# A minibinder on the surface of PilT

The surface that this binder covered on the bacterial twitching motility protein PilT was a largely helical patch of aromatic and aliphatic side chains, with arginines along its margins. The binder was a helical miniprotein of 63 residues.

Target sequence: MRVLLDTHTFLWWISNDTRLSSRALEVISNGNNELLLSAASGWEIAIKVRLGRLQLPYEPERFIPEQLVINAIQSLPIKISHALHTYSLPIYHRDPFDRIIIAQAQLEGLPILTSDPQIAKYKVEIIW

Starting binder sequence: LSDKFKGYSNDDLIVGAYEALEEENDEDFEAAHAEMVKRAPYSETMLIAAIIAANFYLVYLAQ

Predicted structure:
Amino acid sequence: MRVLLDTHTFLWWISNDTRLSSRALEVISNGNNELLLSAASGWEIAIKVRLGRLQLPYEPERFIPEQLVINAIQSLPIKISHALHTYSLPIYHRDPFDRIIIAQAQLEGLPILTSDPQIAKYKVEIIW
Amino acid sequence: LSDKFKGYSNDDLIVGAYEALEEENDEDFEAAHAEMVKRAPYSETMLIAAIIAANFYLVYLAQ
């Protein structure tokens, strides 16, 4: 199956964080699954690094693409339709990157691999 | 609107707009967003960034 990772799930996977659920580990480790990371997550990471709110071993422009290759994760680009679709989402929380990821999931028919209870409020399939 | 962001690189403009939103600095956000819109015809990234920033601002005002 094709599965969209949220930003925290991706960061926890590449750092071997114990906050990943056993189901999340099973989904990510299964070679039959197609793992996707939104460009919105890449953008969120890069912005937070520039603001000093997230630290990576080196520049996100090198680090993130390298991690995608190492972990066989495909990038999901943001289309204009994805950005415009955020205007139709109900307002349950403020996170702009989550709202883009949710819009992409709805338009592309993707489940989201996330533990975030705020994302669960939207009409999307959640895996955790 | 202020010309504060006119000389910013695209990357610095995106960071500046996001920072203005987090600080609730409406004047800086409006100036940064206007500059993003001005650059949008020459960069799809800036167009997408401007659309997303505007949505985040609308969400912020509704809260």
């Amino acid at each position: 199956m094709r599965v969209l990772l949220d930003t925290h799930t991706f960061l926890w996977w590449i750092s071997n964080d114990t906050r990943l659920s056993s189901r999340a580990l099973e989904v990510i480790s299964n070679g039959n699954n197609e793992l996707l990371l939104s460009a919105a997550s890449g953008w969120e990471i890069a912005i937070k690094v520039r603001l000093g709110r997230l630290q990576l071993p080196y520049e996100p422009e090198r680090f993130i693409p390298e991690q995608l290759v190492i972990n066989a994760i495909q990038s999901l680009p943001i289309k204009i339709s994805h950005a415009l679709h955020t205007y139709s989402l109900p307002i349950y929380h403020r996170d702009p990157f989550d709202r883009i990821i949710i819009a992409q999931a709805q338009l592309e028919g993707l489940p989201i691999l996330t533990s975030d209870p705020q994302i669960a409020k939207y009409k999307v399939e959640i895996i955790w | 609107l202020s010309d504060k962001f006119k000389g910013y690189s695209n990357d610095d403009l995106i960071v500046g707009a996001y920072e203005a939103l987090e600080e609730e600095n409406d004047e800086d956000f409006e100036a940064a967003h206007a500059e993003m819109v001005k650059r949008a015809p020459y960069s799809e990234t800036m167009l997408i960034a401007a659309i997303i920033a505007a949505n985040f601002y609308l969400v912020y005002l509704a809260q």

Every structure and effect described here was computed, not measured.

At the start, the binder's helix 1 lay against the target helix carrying Trp43, Ile47, Arg50 and Leu51, and reached Arg53 and Phe97 as well. Its helix 3 ran from the target's Trp43, Ile78 and Ile80, past Tyr87, to Ile91, Arg94, Pro96 and Arg99. Each trial was made on the best design so far and judged against it.

## The aromatic side chain on helix 1

The way I see it, the first trial, binder Tyr18 to Asn, was a loss for predicted binding. The tyrosine had rested against the target's Ile47, Leu51 and Phe97, and with asparagine the binder could no longer be placed with confidence. A short, polar amide is probably a poor substitute for a broad ring among such greasy neighbours. Tyr18 stayed.

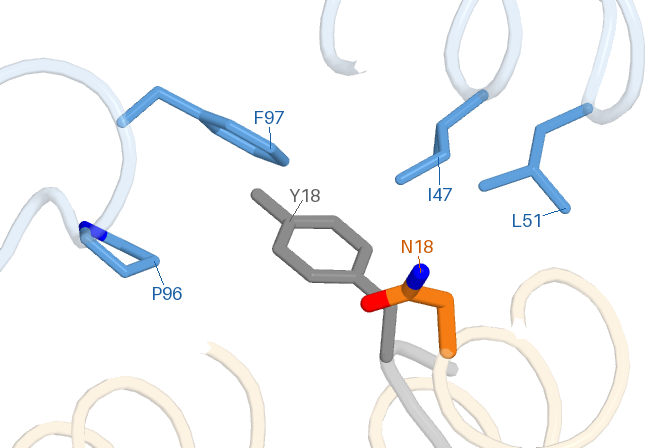
Binder Tyr18 to Asn, with the old side chain in gray, the new one in orange, and target Ile47, Leu51, Pro96 and Phe97 in blue. Only one of the repeated predictions is pictured each time, with dashes for its possible hydrogen bonds; the discussion ignores those that don't recur across predictions.

## Along helix 3

The second trial evaluated binder Ala53 to Leu together with Ala54 to Gly, a pair that helped modelled binding. Position 53 had no consistent contact with the target before or after, and position 54 only grazed the target's Tyr87 either way. The contacts did not explain the gain, and neither mutation can take the credit alone. Both were carried forward.

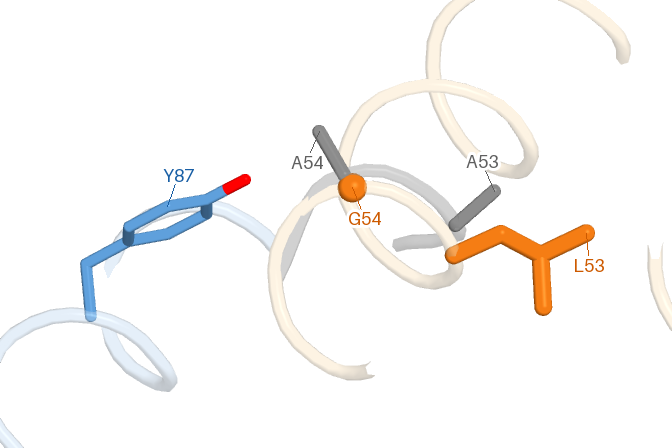
Binder Ala53 to Leu and Ala54 to Gly, with target Tyr87.

For binder Glu44 to Val with Leu47 to Val, predicted affinity was severely compromised. Leu47 had leaned on the target's Ile80 while Glu44 brushed it, and the variant gave no reliable bound arrangement. Valine is shorter than leucine, and its branching close to the backbone suits helices poorly, so lost reach or a less stable helix could have been responsible. The pair was dropped.

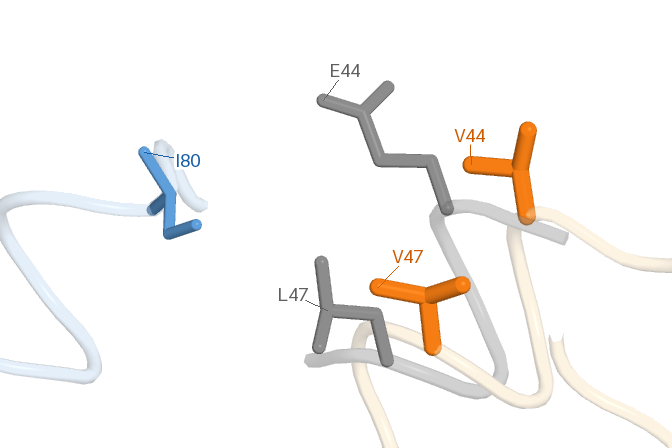
Binder Glu44 to Val and Leu47 to Val, with target Ile80.

In the next trial, binder Val59 to Ala was predicted to weaken binding. Valine had touched both Ile91 and Arg94 in a target loop, whereas alanine reached only Ile91. New contacts appeared, from binder Phe56 to target Asp95 and from binder Tyr60 to target Arg94, but they apparently did not make up for the missing methyl groups. Val59 was retained.

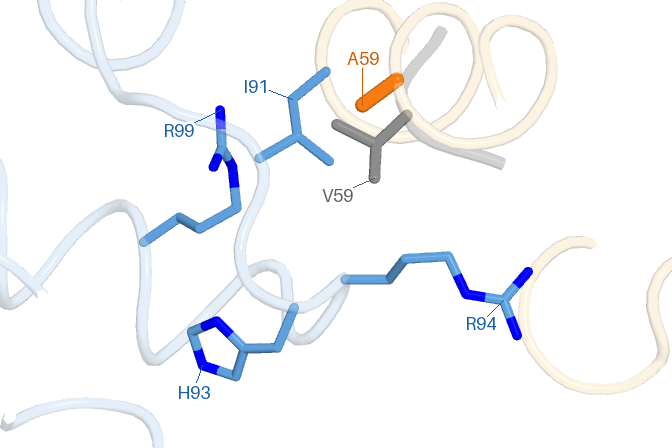
Binder Val59 to Ala, with target Ile91, His93, Arg94 and Arg99.

As I read it, binder Ile52 to Met with Asn55 to Trp was a large loss for computed binding. Ile52 had nestled among the target's Trp43, Ala83 and Ile100. Asn55 had lain against target Thr86 and Tyr87, with a backbone hydrogen bond to Tyr87 and a hydrogen bond to Arg99. The mutant complex was too uncertain to interpret. I suspect that an indole was hard to fit in place of the small amide, though the more flexible methionine may also have cost something. Neither mutation was kept.

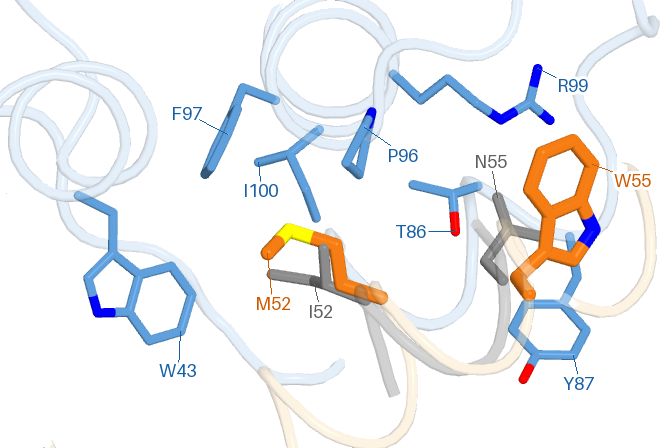
Binder Ile52 to Met and Asn55 to Trp, with target residues including Trp43, Thr86, Tyr87, Arg99 and Ile100.

Binder Glu44 to Arg was evaluated alone, and it hurt predicted binding. Either side chain merely skimmed the target's Ile80. Elsewhere, binder Val15 picked up target Ile47 and binder Tyr18 picked up target Pro96, while binder Val59 lost target Arg94. A positive charge may be less welcome near the target's Lys79, but no direct contact showed this. Glu44 remained.

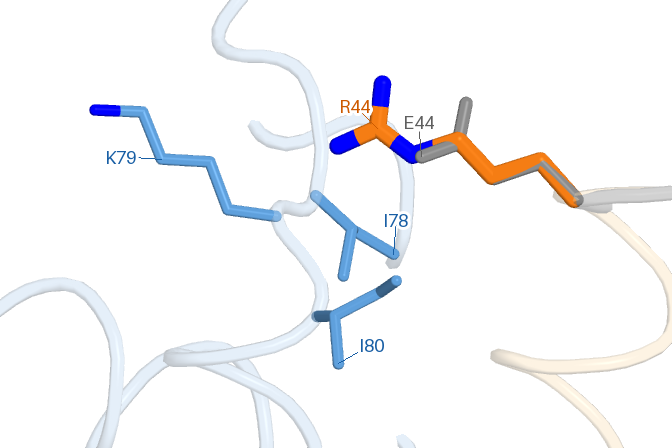
Binder Glu44 to Arg, with target Ile78, Lys79 and Ile80.

With binder Phe56 to Trp, expected affinity improved. Phenylalanine had lain against the target's Arg94 and Pro96, and tryptophan kept only Pro96. Aromatic rings often sit well on proline, but both residues offered one, so the contacts left the gain unexplained. Trp56 became part of the best design so far.

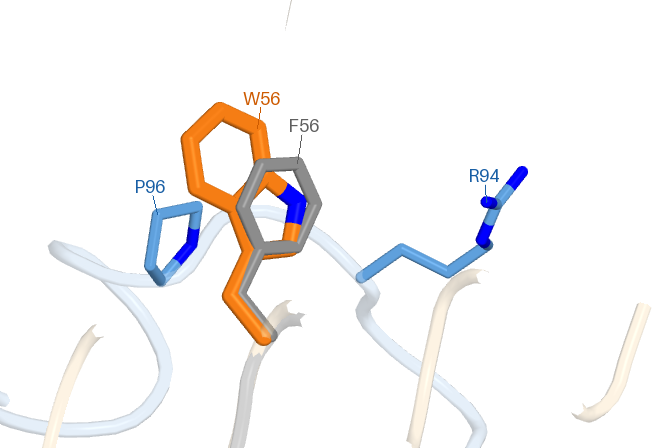
Binder Phe56 to Trp, with target Arg94 and Pro96.

## The arginines around the patch

The trial of binder Asp12 to Glu returned a prediction of weaker binding. Aspartate had formed a salt bridge with the target's Arg50, whereas glutamate hardly met that residue, and binder Ile52 also lost touch with target Ala83. Since the charge was the same, the extra methylene probably put the carboxylate in a less useful place. Asp12 stayed.

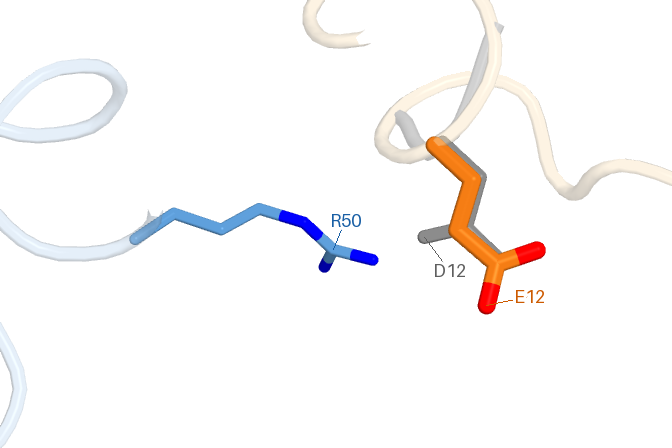
Binder Asp12 to Glu, with target Arg50.

To my eye, binder Asn55 to Asp was a loss for modelled binding. Aspartate preserved the packing against target Thr86 and Tyr87 and the backbone hydrogen bond to Tyr87, and it turned the hydrogen bond with target Arg99 into a salt bridge. That looks attractive, but a charge tucked into an interface has to shed water, and the ion pair may not have repaid that cost. The neutral amide was kept.

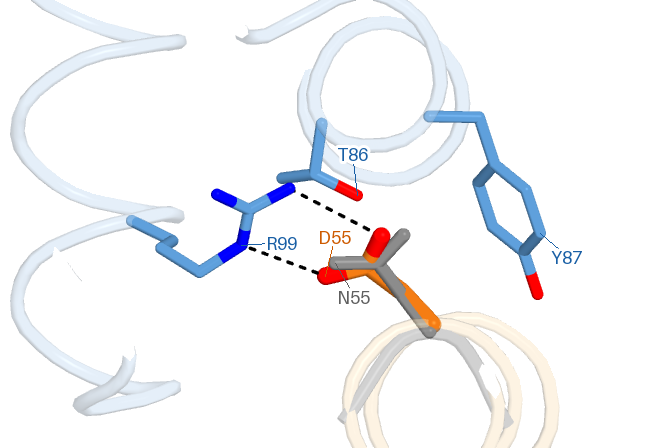
Binder Asn55 to Asp, with target Thr86, Tyr87 and Arg99.

Evaluated next was binder Tyr60 to Gln, which neither helped nor hurt predicted binding appreciably. Tyrosine had made only glancing contact with the target's Arg94, and glutamine made no lasting contact at all. The ring seemed to contribute little at that stage, and the best design so far kept Tyr60.

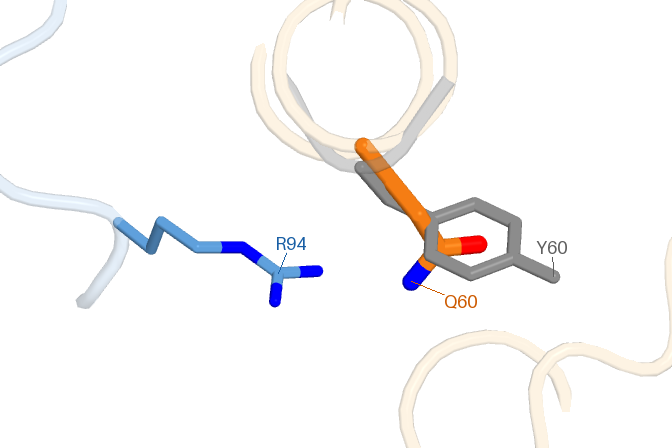
Binder Tyr60 to Gln, with target Arg94.

For binder Ile52 to Leu with Tyr60 to Glu, computed affinity was compromised. Leucine met the same target residues as isoleucine, namely Trp43, Ala83 and Ile100, and position 60 still only brushed target Arg94. Binder Glu24 even gained a salt bridge with that arginine, so the contacts offered no clear reason for the loss. Altered branching at 52 might have fitted less snugly, but its effect could not be separated from that of the new charge at 60. Both mutations were discarded.

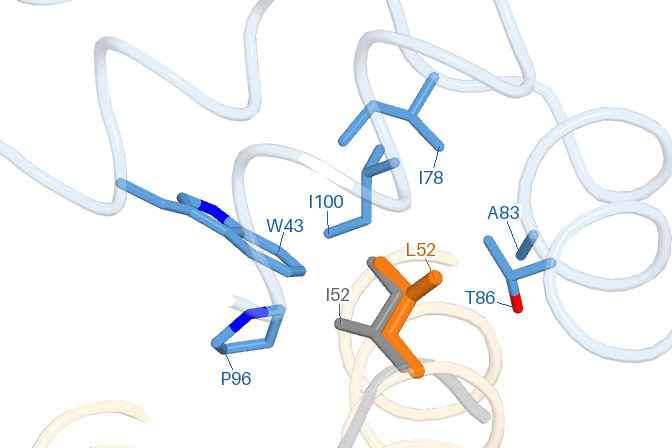
Binder Ile52 to Leu, with target residues including Trp43, Ile78, Ala83 and Ile100.

Back on helix 1, binder Glu22 to Asp was predicted to strengthen binding. Both acids formed a salt bridge with the target's Arg53. The shorter side chain may have held that bridge with better geometry, or given up less freedom in making it. Asp22 was carried forward.

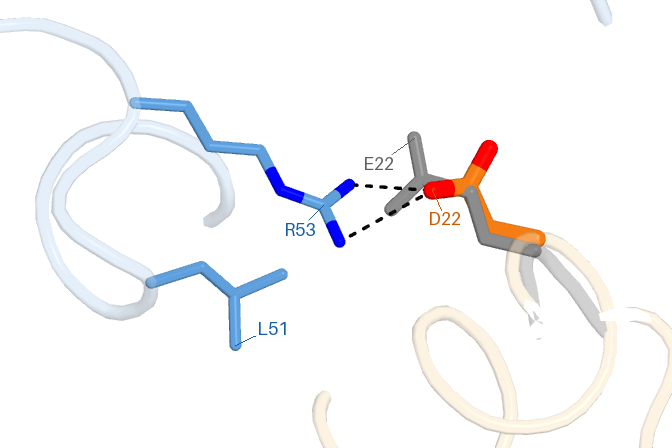
Binder Glu22 to Asp, with target Leu51 and Arg53.

I would call binder Asp12 to Pro with Val59 to Ile a large loss for predicted binding. Proline gave up the salt bridge to target Arg50 and found no stable partner. Isoleucine still touched the target's Ile91, Arg94 and Arg99, but lacked the backbone hydrogen bond to Arg94 that Val59 made in the best design so far. Either missing interaction could have mattered, and proline might also have disturbed helix 1. Asp12 and Val59 both remained.

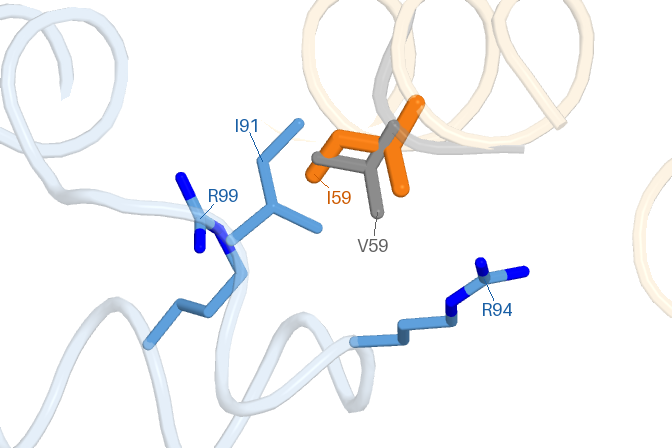
Binder Val59 to Ile, with target Ile91, Arg94 and Arg99.

## Over the target's Pro96 and Tyr87

When binder Trp56 to Met was evaluated, it badly hurt modelled binding. In the best design so far, the tryptophan lay on target Pro96 and by then also donated a hydrogen bond to the backbone of target Arg94. Methionine kept the proline contact but had no equivalent donor. It may have paid the price of ordering a long, flexible side chain for little return. This mutation was not kept.

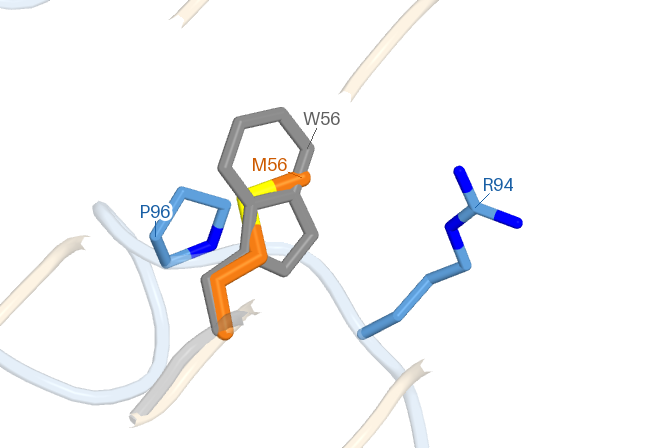
Binder Trp56 to Met, with target Arg94 and Pro96.

With binder Leu58 to Phe, expected affinity was reduced. Both side chains rested on the target's Tyr87, but the backbone hydrogen bond between binder Ile51 and that tyrosine disappeared. The rigid ring may have fitted against the tyrosine less comfortably than leucine, and the lost bond need not have been the cause. Leu58 was retained.

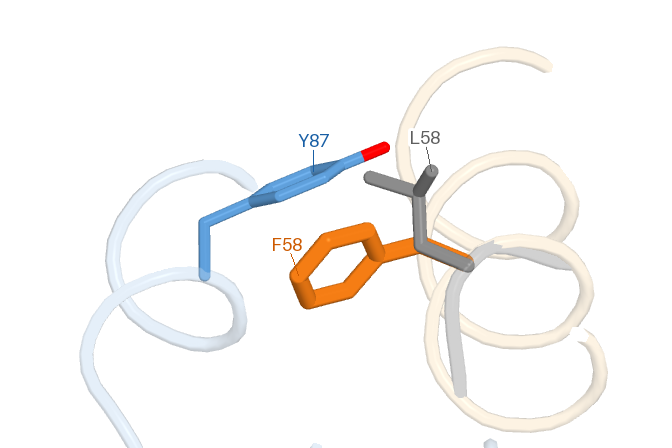
Binder Leu58 to Phe, with target Tyr87.

In the calculations, binder Trp56 to Ala was predicted to strengthen binding. Alanine still touched target Pro96, although the hydrogen bond to the Arg94 backbone was gone, as was the one between binder Ile51 and target Tyr87. In exchange, binder Tyr18 and Leu21 came against target Pro96, and binder Glu24 against target Arg94. My inference is that the small side chain let helix 1 and the following loop close in. Tryptophan may have partly paid for its bulk with a hydrogen bond, while phenylalanine and methionine took up room without one. Ala56 was kept.

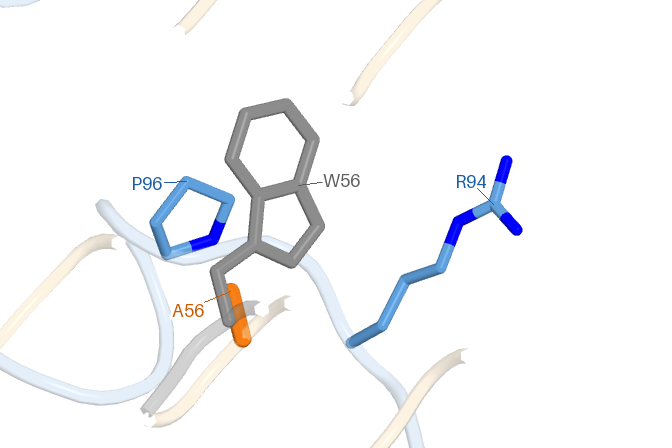
Binder Trp56 to Ala, with target Arg94 and Pro96.

## The whole interface

That variant was the best overall, with a confidently modelled interface and far better predicted binding than the start. Its net mutations were Glu22 to Asp, Ala53 to Leu, Ala54 to Gly and Phe56 to Ala.

Final binder sequence: LSDKFKGYSNDDLIVGAYEALDEENDEDFEAAHAEMVKRAPYSETMLIAAIILGNAYLVYLAQ

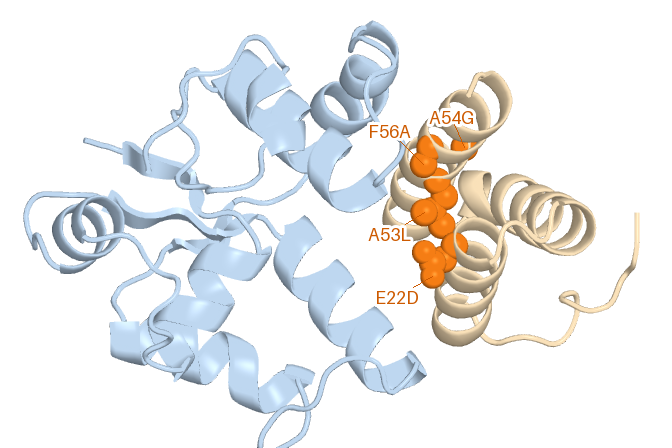
The whole final complex, with the target in pale blue, the binder in pale orange, and the side chains that differ from the start as orange spheres.

The predictions favored a binder with a closely fitted hydrophobic centre. On helix 1, that meant an aromatic ring at position 18, against the target's Ile47, Leu51, Pro96 and Phe97. On helix 3, it meant leucine at 58 against target Tyr87, and valine at 59 against target Ile91, Arg94 and Arg99. Binder Ile52 sat centrally, among target Trp43, Ala83 and Ile100, but was never changed alone, and the supporting Ile14, Val15, Ile48 and Ile51 went untested. Over target Pro96, alanine did best at binder position 56, apparently by leaving room for its neighbours. Binder Leu53 ended up touching that proline too, though it was favored only as a pair with Gly54.

For the target's arginines, the predictions preferred short polar side chains on the binder: aspartate at 12 for Arg50, aspartate at 22 for Arg53, and neutral asparagine at 55 for Arg99. They argued against longer acids at 12 and 22, a small amide at 18, arginine at 44, an acid at 55, methionine at 56, phenylalanine at 58 and alanine at 59. On this surface, modelled binding seemed to depend on the length and shape of a side chain as much as on matching charge or adding bulk.